Mutational analysis of a nanobody designed against TCHQD

The target is the glutathione S-transferase TCHQD from Arabidopsis thaliana.

Target sequence: MQLYHHPYSIDSQRVRLALEEKGIDYTSYHVNPITGKHMDPSFFRMNPNAKLPVFRNGSHIILDTIEIIEYLERIAEVSSGIEDATFNREVVEWMRKIREWESKLFTLAHIPDNRRLYVSKFLRMVVIARMAESPDLASAYHRKLREAYDTEDKLKDPGALRRSKDHLLRLLDEVETKLEGTTYLAGNEFSMADVMLIPVLARLSLLDLEEEYISSRKNLAEYWALVRRRPSYKKVIGRYFNGWRKYATLVKTWMFVRVRSLLRKY

Starting nanobody, numbered sequentially along the chain: QVQLQESGGGLVQPGGSLRLSCAASGFTFSSYAMSWVRQAPGEGREWVSSISSSGGSTYYADSVKGRFTIARDNVKNTLYLLMDSLKSDDTAVYYCARDYRYSGWYKPYFDSWGQGTQVTVSS

In silico complex, binder last:
């Protein structure tokens, strides 16, 4: 089993948490989306959405995060017996609800202005170049180009940013209320609903927003402390969020963007 | 209020082709796996084909594999079944069904159905 991912991608973290919690062995391939490598024609043929993660098991390629998680649930259930955790309707409804919050816009809104539009413009330039090199993929690249323009438009829209924040606040209030009666999101046992939520909380921690969004909510704060003690969290997220690795990653990303800007490579 | 409305059925000769459509509304179409299920006169329902929420994975019953193609358009909220090389055995009412899960690839969990569209294959 192969996973193409980046350690700081929310959806990549979701799939890796699922793999670790189920004890499933996989080969990890790091792909940095800031460099535009996920737009290379060979990778794009396997992954026409140009999104991480990409899961592969033999000839079977799965691109959607929740579809991957449901596949992993099935593999685990075949080896262990009858009760399929993906049959739990509450777990599926939580996964759907958590996915609806758009983390990309929220994250980009917390990056300094001088960097966030440059990254979007760079990706548009890479897509245009790839369309010229691979005419057989032109319609898929055109779709990615339109997505980049849509993102840039939303970043200029204060209403879109406010709606993303308000959506997150409503989601976390719902989670706070649920955790009043249960240890984990879909009950007293860890489930794939928690796998979907934990990377959202980790993103808030990465952006230095824990006090505003997490610590202000008693049950959520206790939950956050609890889930960070899990071996899966430490391996998938905690290992990359320690000060040295986090700092090094931010510095490398900043330097790459800065060098490309100075060289006028759009 | 989940709504599924099938169309495109009709009378066709053996070896002919049809395209079935299912217009979906009242829910986030792209968050659900979808299936086609058929019922021949005097028989139980037979699963025909399924497609994952993203459209990335498709599955077919052995009886239709290679002849039928399932597709979806998540912008238009429409599910399709392209039926080629039709046989008299394909005569049935075809139903569009929603799976509450995303992948739909092994044990579909149908929670909503359309009213069906008649396909008749006769010489």
């Amino acid at each position: 089993m192969q996973l193409y991912h980046h350690p700081y991608s929310i959806d990549s973290q979701r799939v890796r948490l699922a793999l670790e919690e189920k004890g499933i062995d996989y080969t990890s391939y790091h792909v940095n989306p800031i460099t535009g490598k996920h737009m290379d024609p060979s990778f794009f043929r396997m992954n026409p959405n140009a999104k991480l993660p990409v899961f592969r098991n033999g000839s079977h390629i799965i691109l959607d995060t929740i579809e991957i998680i449901e596949y992993l649930e099935r593999i685990a259930e075949v080896s262990s017996g009858i009760e399929d955790a993906t049959f739990n309707r509450e777990v599926v409804e939580w996964m759907r609800k958590i996915r609806e919050w758009e983390s990309k816009l929220f994250t980009l809104a917390h990056i300094p202005d001088n960097r966030r539009l440059y990254v979007s413009k760079f990706l548009r330039m890479v897509v245009i170049a790839r369309m010229a090199e691979s005419p057989d993929l032109a319609s898929a690249y055109h779709r990615k180009l339109r997505e980049a323009y849509d993102t840039e438009d939303k970043l200029k829209d204060p209403g879109a940013l406010r709606r993303s924040k308000d959506h997150l606040l409503r989601l976390l209030d719902e989670v706070e209320t649920k955790l009043e009666g249960t240890t984990y999101l879909a009950g007293n046992e860890f489930s794939m609903a928690d796998v979907m939520l934990i990377p959202v909380l980790a993103r808030l921690s990465l952006l230095d927003l824990e006090e505003e969004y997490i610590s202000s909510r008693k049950n959520l704060a206790e939950y956050w402390a609890l889930v960070r003690r899990r071996p899966s969290y430490k391996k998938v997220i905690g290992r990359y969020f320690n000060g040295w690795r986090k700092y090094a990653t931010l510095v490398k990303t900043w330097m790459f963007v800065r060098v490309r800007s100075l060289l006028r490579k759009y | 209020q989940v709504q599924l409305q099938e169309s495109g059925g009709g009378l066709v000769q053996p070896g002919g082709s049809l395209r079935l459509s299912c217009a979906a509304s009242g829910f986030t179409f792209s968050s659900y796996a979808m299936s086609w299920v058929r019922q021949a006169p005097g028989e139980g329902r037979e699963w025909v084909s399924s497609i994952s929420s993203s459209g990335g994975s498709t599955y077919y019953a052995d009886s239709v594999k290679g002849r039928f193609t399932i597709a979806r358009d998540n912008v238009k909220n429409t599910l399709y079944l392209l039926m080629d090389s039709l046989k008299s055995d394909d005569t049935a009412v075809y139903y569009c069904a929603r799976d509450y899960r995303y992948s739909g690839w092994y044990k579909p969990y149908f929670d909503s159905w359309g009213q069906g569209t008649q396909v008749t294959v006769s010489s």

All structures and binding effects described here are computed, not measured.

The first mutant, Y102H+W105Q+Y106E+D111Q, falls far behind the starting nanobody in the prediction. All four positions lie in CDR3. In the parent sequence, Y102 rests against target I66 and R96 and hydrogen bonds through its backbone to target E70. Binder W105 lies against target Y71 and R74, binder Y106 also meets R74, and binder D111 forms a salt bridge with target R89. The mutant has no reliable bound model. Losing so much aromatic surface along with a charge pair is a plausible cause, but the effects cannot be separated.

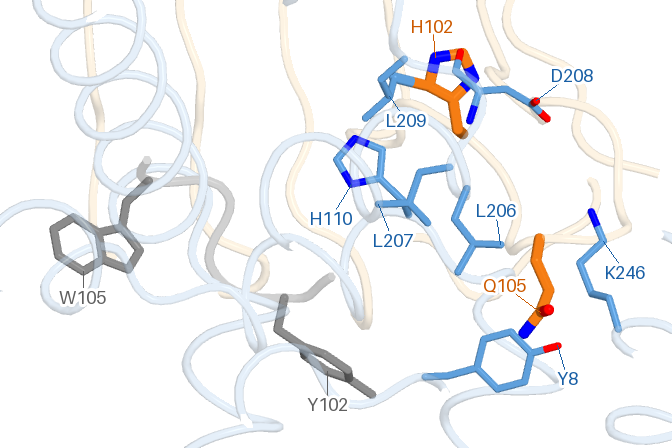
Y102H and W105Q near target H110, L207 and D208, with the parent superposed on the mutant, old side chains in gray, new ones in orange and target residues in blue. Throughout, dashed lines are the polar contacts of just the one model drawn; the discussion ignores those that don't recur across predictions.

Y32H+Y100K+W105Q+D111E also underperforms the starting sequence in silico by a wide margin. Before mutation, Y32 in CDR1 leans on target R96. Y100 in CDR3 sits against target F87, R89 and V92, with hydrogen bonds to the F87 backbone and from its own backbone to target R96. Lysine replaces this ring with a positive charge near two target arginines, which is probably a poor match. The mutant cannot be placed with confidence, however, and the other three mutations may contribute.

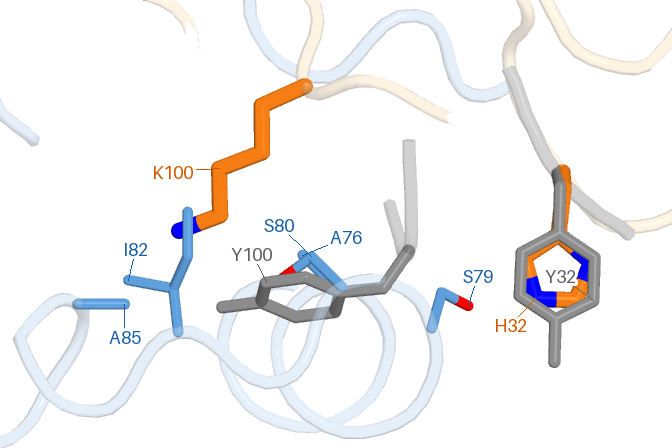
Y100K and Y32H, with the parent superposed, near target S79, S80 and I82.

S31T+S35N+Y100W+G104S comes out ahead in the prediction and becomes the parent sequence. In CDR1, T31 keeps the packing and backbone hydrogen bond to target R96 and adds a side-chain hydrogen bond to it. Binder W100 gives up the tyrosine's contacts with target F87 but covers target N88, R89 and V92, retaining the backbone bond to R96. Binder Y102 now reaches target V92, while binder Y109 leaves F87. Neither N35 nor S104 of the binder makes a persistent contact. The broad indole may suit this patch of valine and arginine side chains, although no mutation is tested alone.

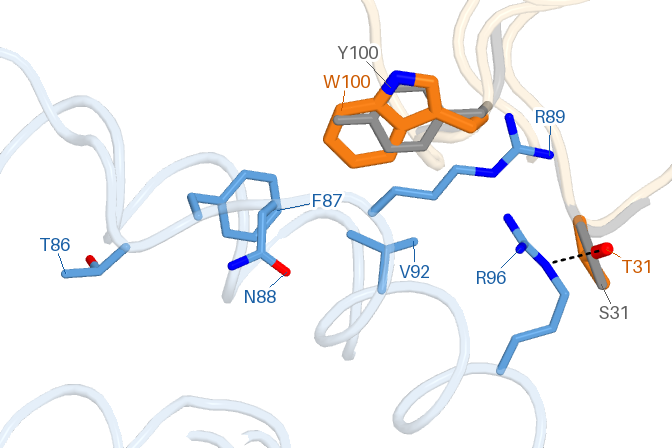
Y100W and S31T beside target F87, N88, R89, V92 and R96.

With S53N+W100Q, computed binding goes down sharply. In the parent sequence, S53 in CDR2 holds target E67 through both its backbone and its hydroxyl, and W100 covers the patch around target V92. No dependable pose emerges for the mutant. Asparagine may fit the close geometry around the carboxylate less well, and glutamine offers much less nonpolar surface than tryptophan.

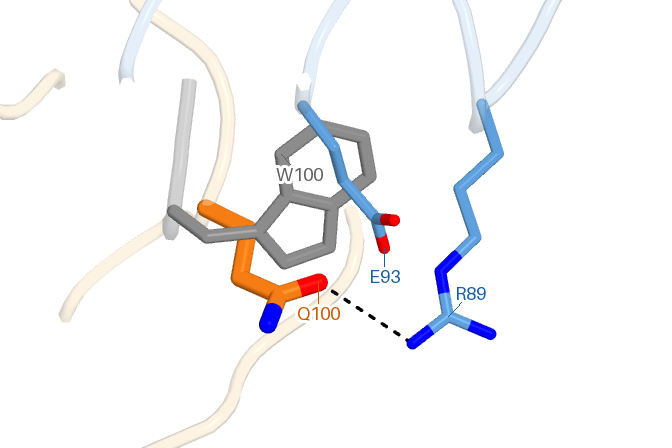
W100Q, with the parent superposed, near target R89 and E93.

S54R+R98Q+W100Y is predicted to destabilize the complex severely. Binder S54 originally hydrogen bonds to target E67 by backbone and side chain, while binder R98 sits close to the like charge of target R89. On charge alone, both replacements look reasonable, yet the mutant has no trustworthy pose. Because tyrosine at position 100 supports an interface in the starting nanobody, the reversion seems unlikely to explain everything. Arginine may be too bulky at position 54, or R98 may help to shape CDR3.

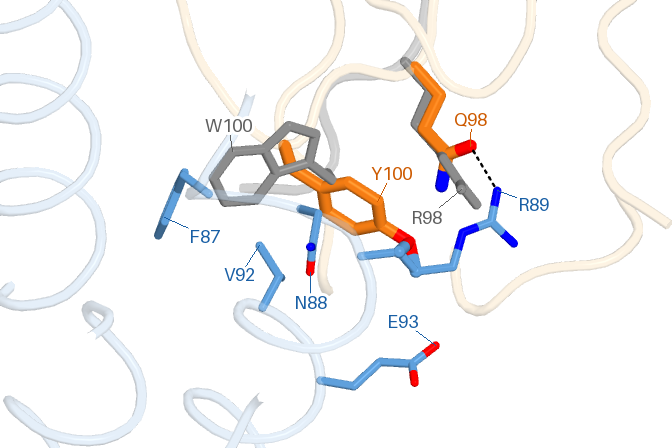
W100Y and R98Q, with the parent superposed, near target F87, R89 and V92.

T31S+W105Y+Y106W outperforms the parent sequence in silico and is carried forward. The neighboring CDR3 aromatics trade places, and both remain against target R74. Binder W106 loses the tyrosine's hydrogen bond to R74, but it extends over target E70 and hydrogen bonds to target E77, an acid well suited to an indole NH. Restoring binder S31 removes the extra hydrogen bond to target R96, so that bond appears dispensable. The new contacts suggest W106 as the source of the gain without isolating it.

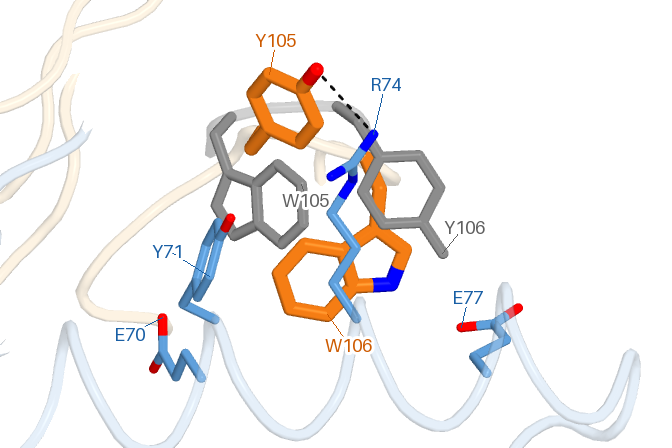
Y106W and W105Y beside target E70, Y71, R74 and E77.

The CDR3 mutant W100M+Y102R+S103M is computed to be strongly unfavorable. In the parent sequence, the W100 and Y102 rings both meet target V92, and the backbones of binder Y102 and S103 hydrogen bond to target E70. The mutant's placement is too uncertain to interpret. Flexible chains probably replace the two rings poorly, and arginine would bring a positive charge toward target R96.

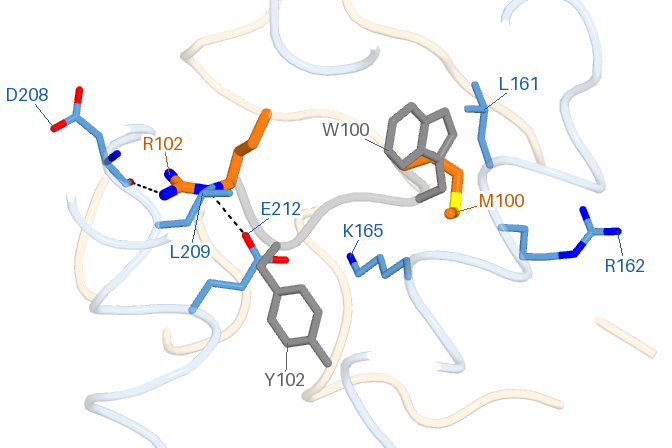
Y102R and W100M, with the parent superposed, near target R162, K165 and D208.

S50Y+S57T+Y109E produces a large drop in computed binding. Binder positions 50 in CDR2 and 109 in CDR3 have no lasting contact with the target before or after mutation, and T57 in CDR2 only grazes target E67. Binder S53 loses its backbone hydrogen bond to E67, while binder S103 gains packing there and binder S104 gains hydrogen bonds to target E70. These mixed changes do not explain the size of the drop.

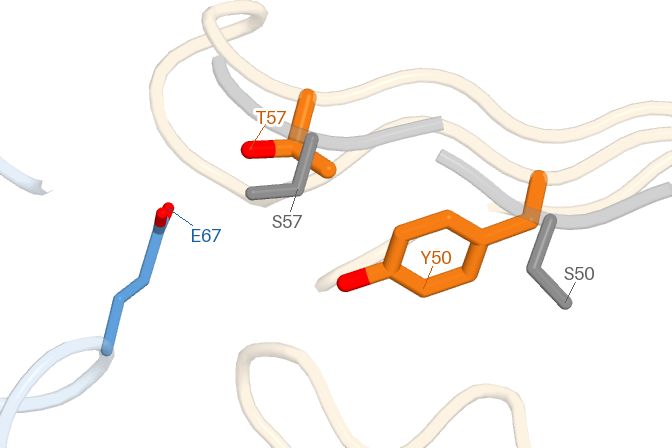
S57T and S50Y shown with target E67.

Y102Q+K107N comes out far behind the parent sequence in the prediction. The Y102 ring normally spans target I66, V92 and R96, whereas K107, also in CDR3, has no stable partner on the target. No bound arrangement is reliably modelled for the mutant. Loss of the ring is the simpler explanation and agrees with the histidine and arginine mutants at position 102, although each of these carries other mutations.

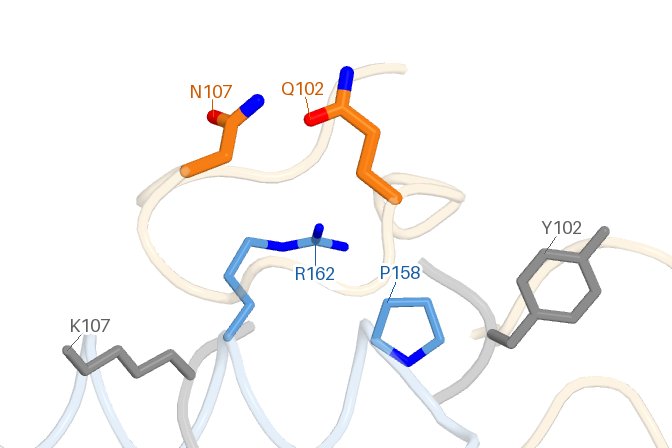
Y102Q and K107N, with the parent superposed, near target P158 and R162.

S54T+S57T+Y109E is predicted to stabilize the complex and becomes the new parent sequence. Binder T54 preserves the backbone and hydroxyl hydrogen bonds to target E67 and, with its added methyl group, packs against target D64 and E67. Binder T57 only brushes target H60, and binder E109 makes no steady contact. Elsewhere, binder Y32 and Y105 gain hydrogen bonds to target R96 and H60, respectively, and binder S103 settles against target E70. Since S57T+Y109E also accompanies S50Y above, that earlier loss probably reflects the bulky tyrosine, unless T54 compensates for the shared pair.

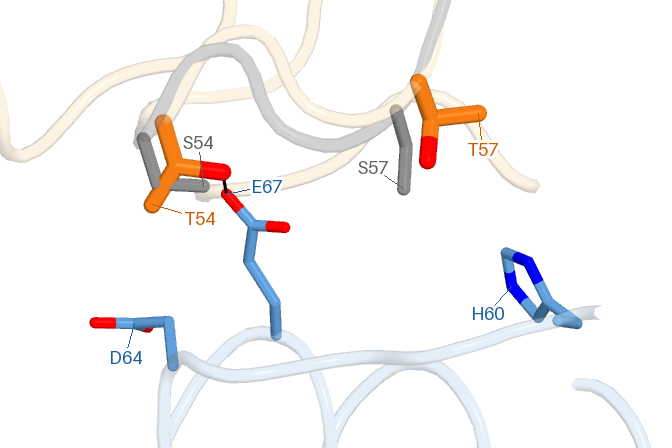
S54T and S57T beside target H60, D64 and E67.

The single mutant T54N underperforms in silico. Asparagine still hydrogen bonds to target E67 and lies against it, but no longer touches target D64. Binder S53 loses its backbone bond to E67, and target R96 loses its packing with binder S31 and its hydrogen bond with binder Y32. A new contact between binder Y102 and target R99 evidently does not compensate. The longer amide may displace the CDR1 and CDR2 loops from the fit that a small hydroxyl side chain allows.

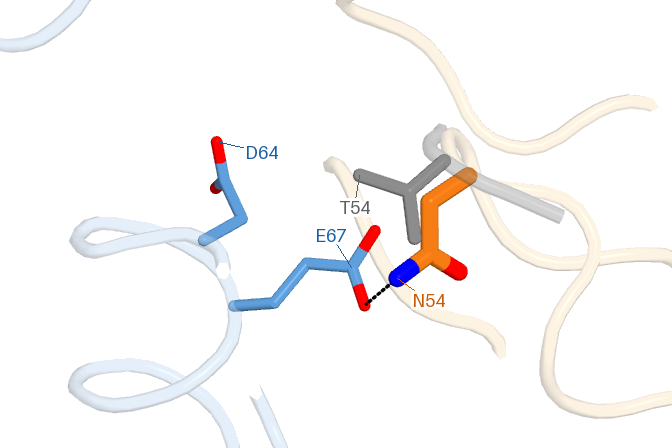
T54N beside target D64 and E67.

T54S+S104N+K107Y leaves computed binding about the same, and the parent sequence is retained. Serine keeps the hydrogen bonds to target E67 but loses the threonine's packing on target D64 and E67. The new CDR3 residues, N104 and Y107, form no persistent contacts, while binder Y105 shifts its packing from target E70 to target H60. The hydroxyl at position 54 thus seems to matter more than the methyl.

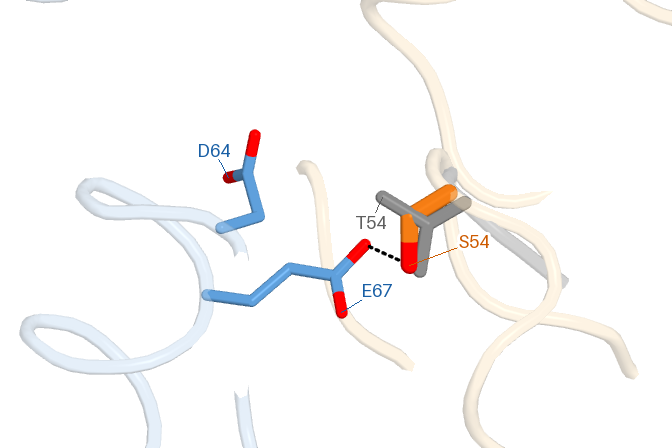
T54S beside target D64 and E67.

T54S+S104N+K107H is likewise neutral in the prediction and is not carried forward. Binder S54 again keeps only the hydrogen bonds to target E67, and binder Y105 again loses contact with target E70. Binder position 107 appears tolerant, as lysine, tyrosine and histidine give similar results without engaging the target.

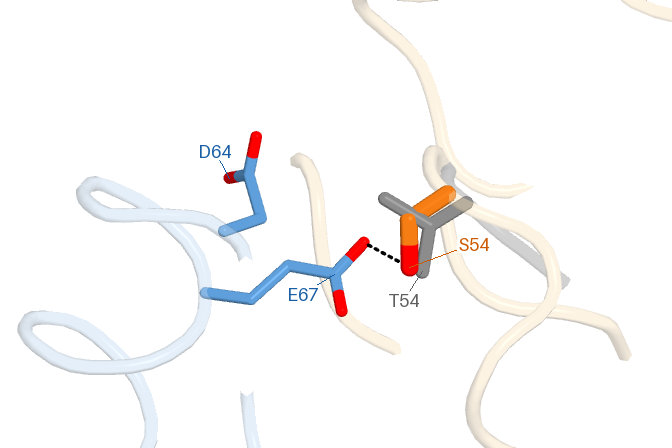
T54S in the mutant carrying K107H, shown with target D64 and E67.

For T54K+Y105W+W106Y, computed binding goes down steeply. Binder K54 keeps the contact with target D64 and the backbone bond to target E67, but it loses the side-chain bond and brings its charge near target R99. Binder W105 packs broadly, adding target H60 and I62, yet lacks the tyrosine's hydrogen bond to H60 and backbone bond to target R74. Binder Y106 stays on target E73 and R74 and bonds to the R74 backbone, but gives up target E70, E77 and F87. Binder S103 also loses its packing and side-chain bond with E70. Both charge repulsion and reversal of the earlier aromatic exchange may contribute.

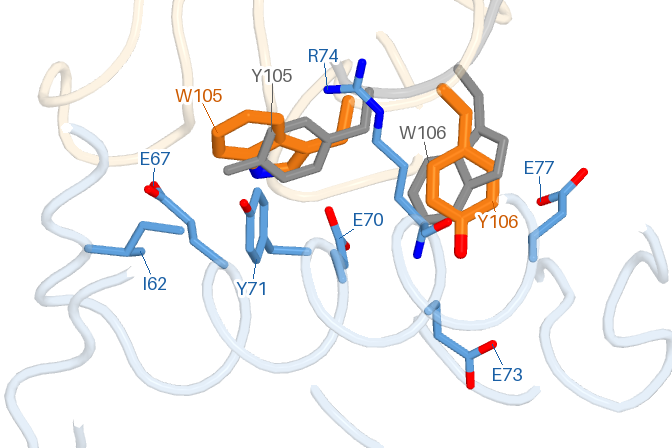
Y105W and W106Y beside target I62, E70, Y71, E73, R74 and E77.

The best design overall is S35N+S54T+S57T+Y100W+G104S+W105Y+Y106W+Y109E. It far outperforms the starting nanobody in silico, and its interface is predicted with confidence.

Final sequence: QVQLQESGGGLVQPGGSLRLSCAASGFTFSSYAMNWVRQAPGEGREWVSSISSTGGTTYYADSVKGRFTIARDNVKNTLYLLMDSLKSDDTAVYYCARDWRYSSYWKPEFDSWGQGTQVTVSS

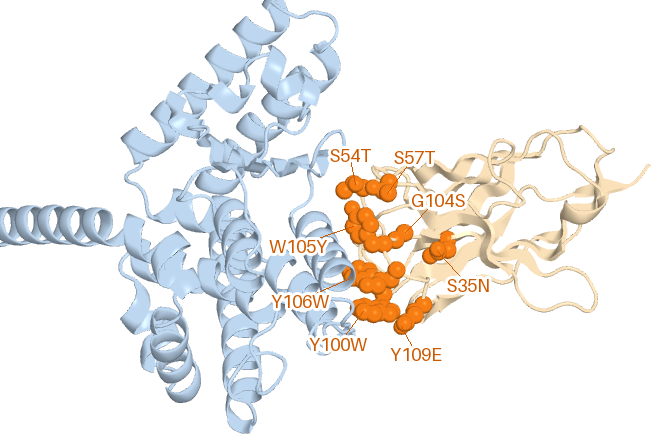
The final complex, with the target in pale blue, the binder in pale orange and side chains that differ from the start as orange spheres.

Against this largely helical face of TCHQD, the predictions favor aromatic rings in CDR3 supported by small hydrogen-bonding residues. Binder W100 and Y102 together cover target I66, N88, R89, V92 and R96, with binder S31 and Y32 also holding R96. Binder Y105 and W106, preferably in that order, lie against target E70 and R74 and hydrogen bond to target H60 and E77, respectively. The target's acids are well served by backbone groups and short hydroxyl side chains: serine at binder position 53 and threonine or serine at 54 for E67, and serine at 103 for E70.

The predictions disfavor asparagine at binder position 54. On the less direct evidence of combined mutations, they also disfavor long basic residues there, replacement of the large CDR3 rings with smaller, flexible or charged side chains, and tyrosine at position 50.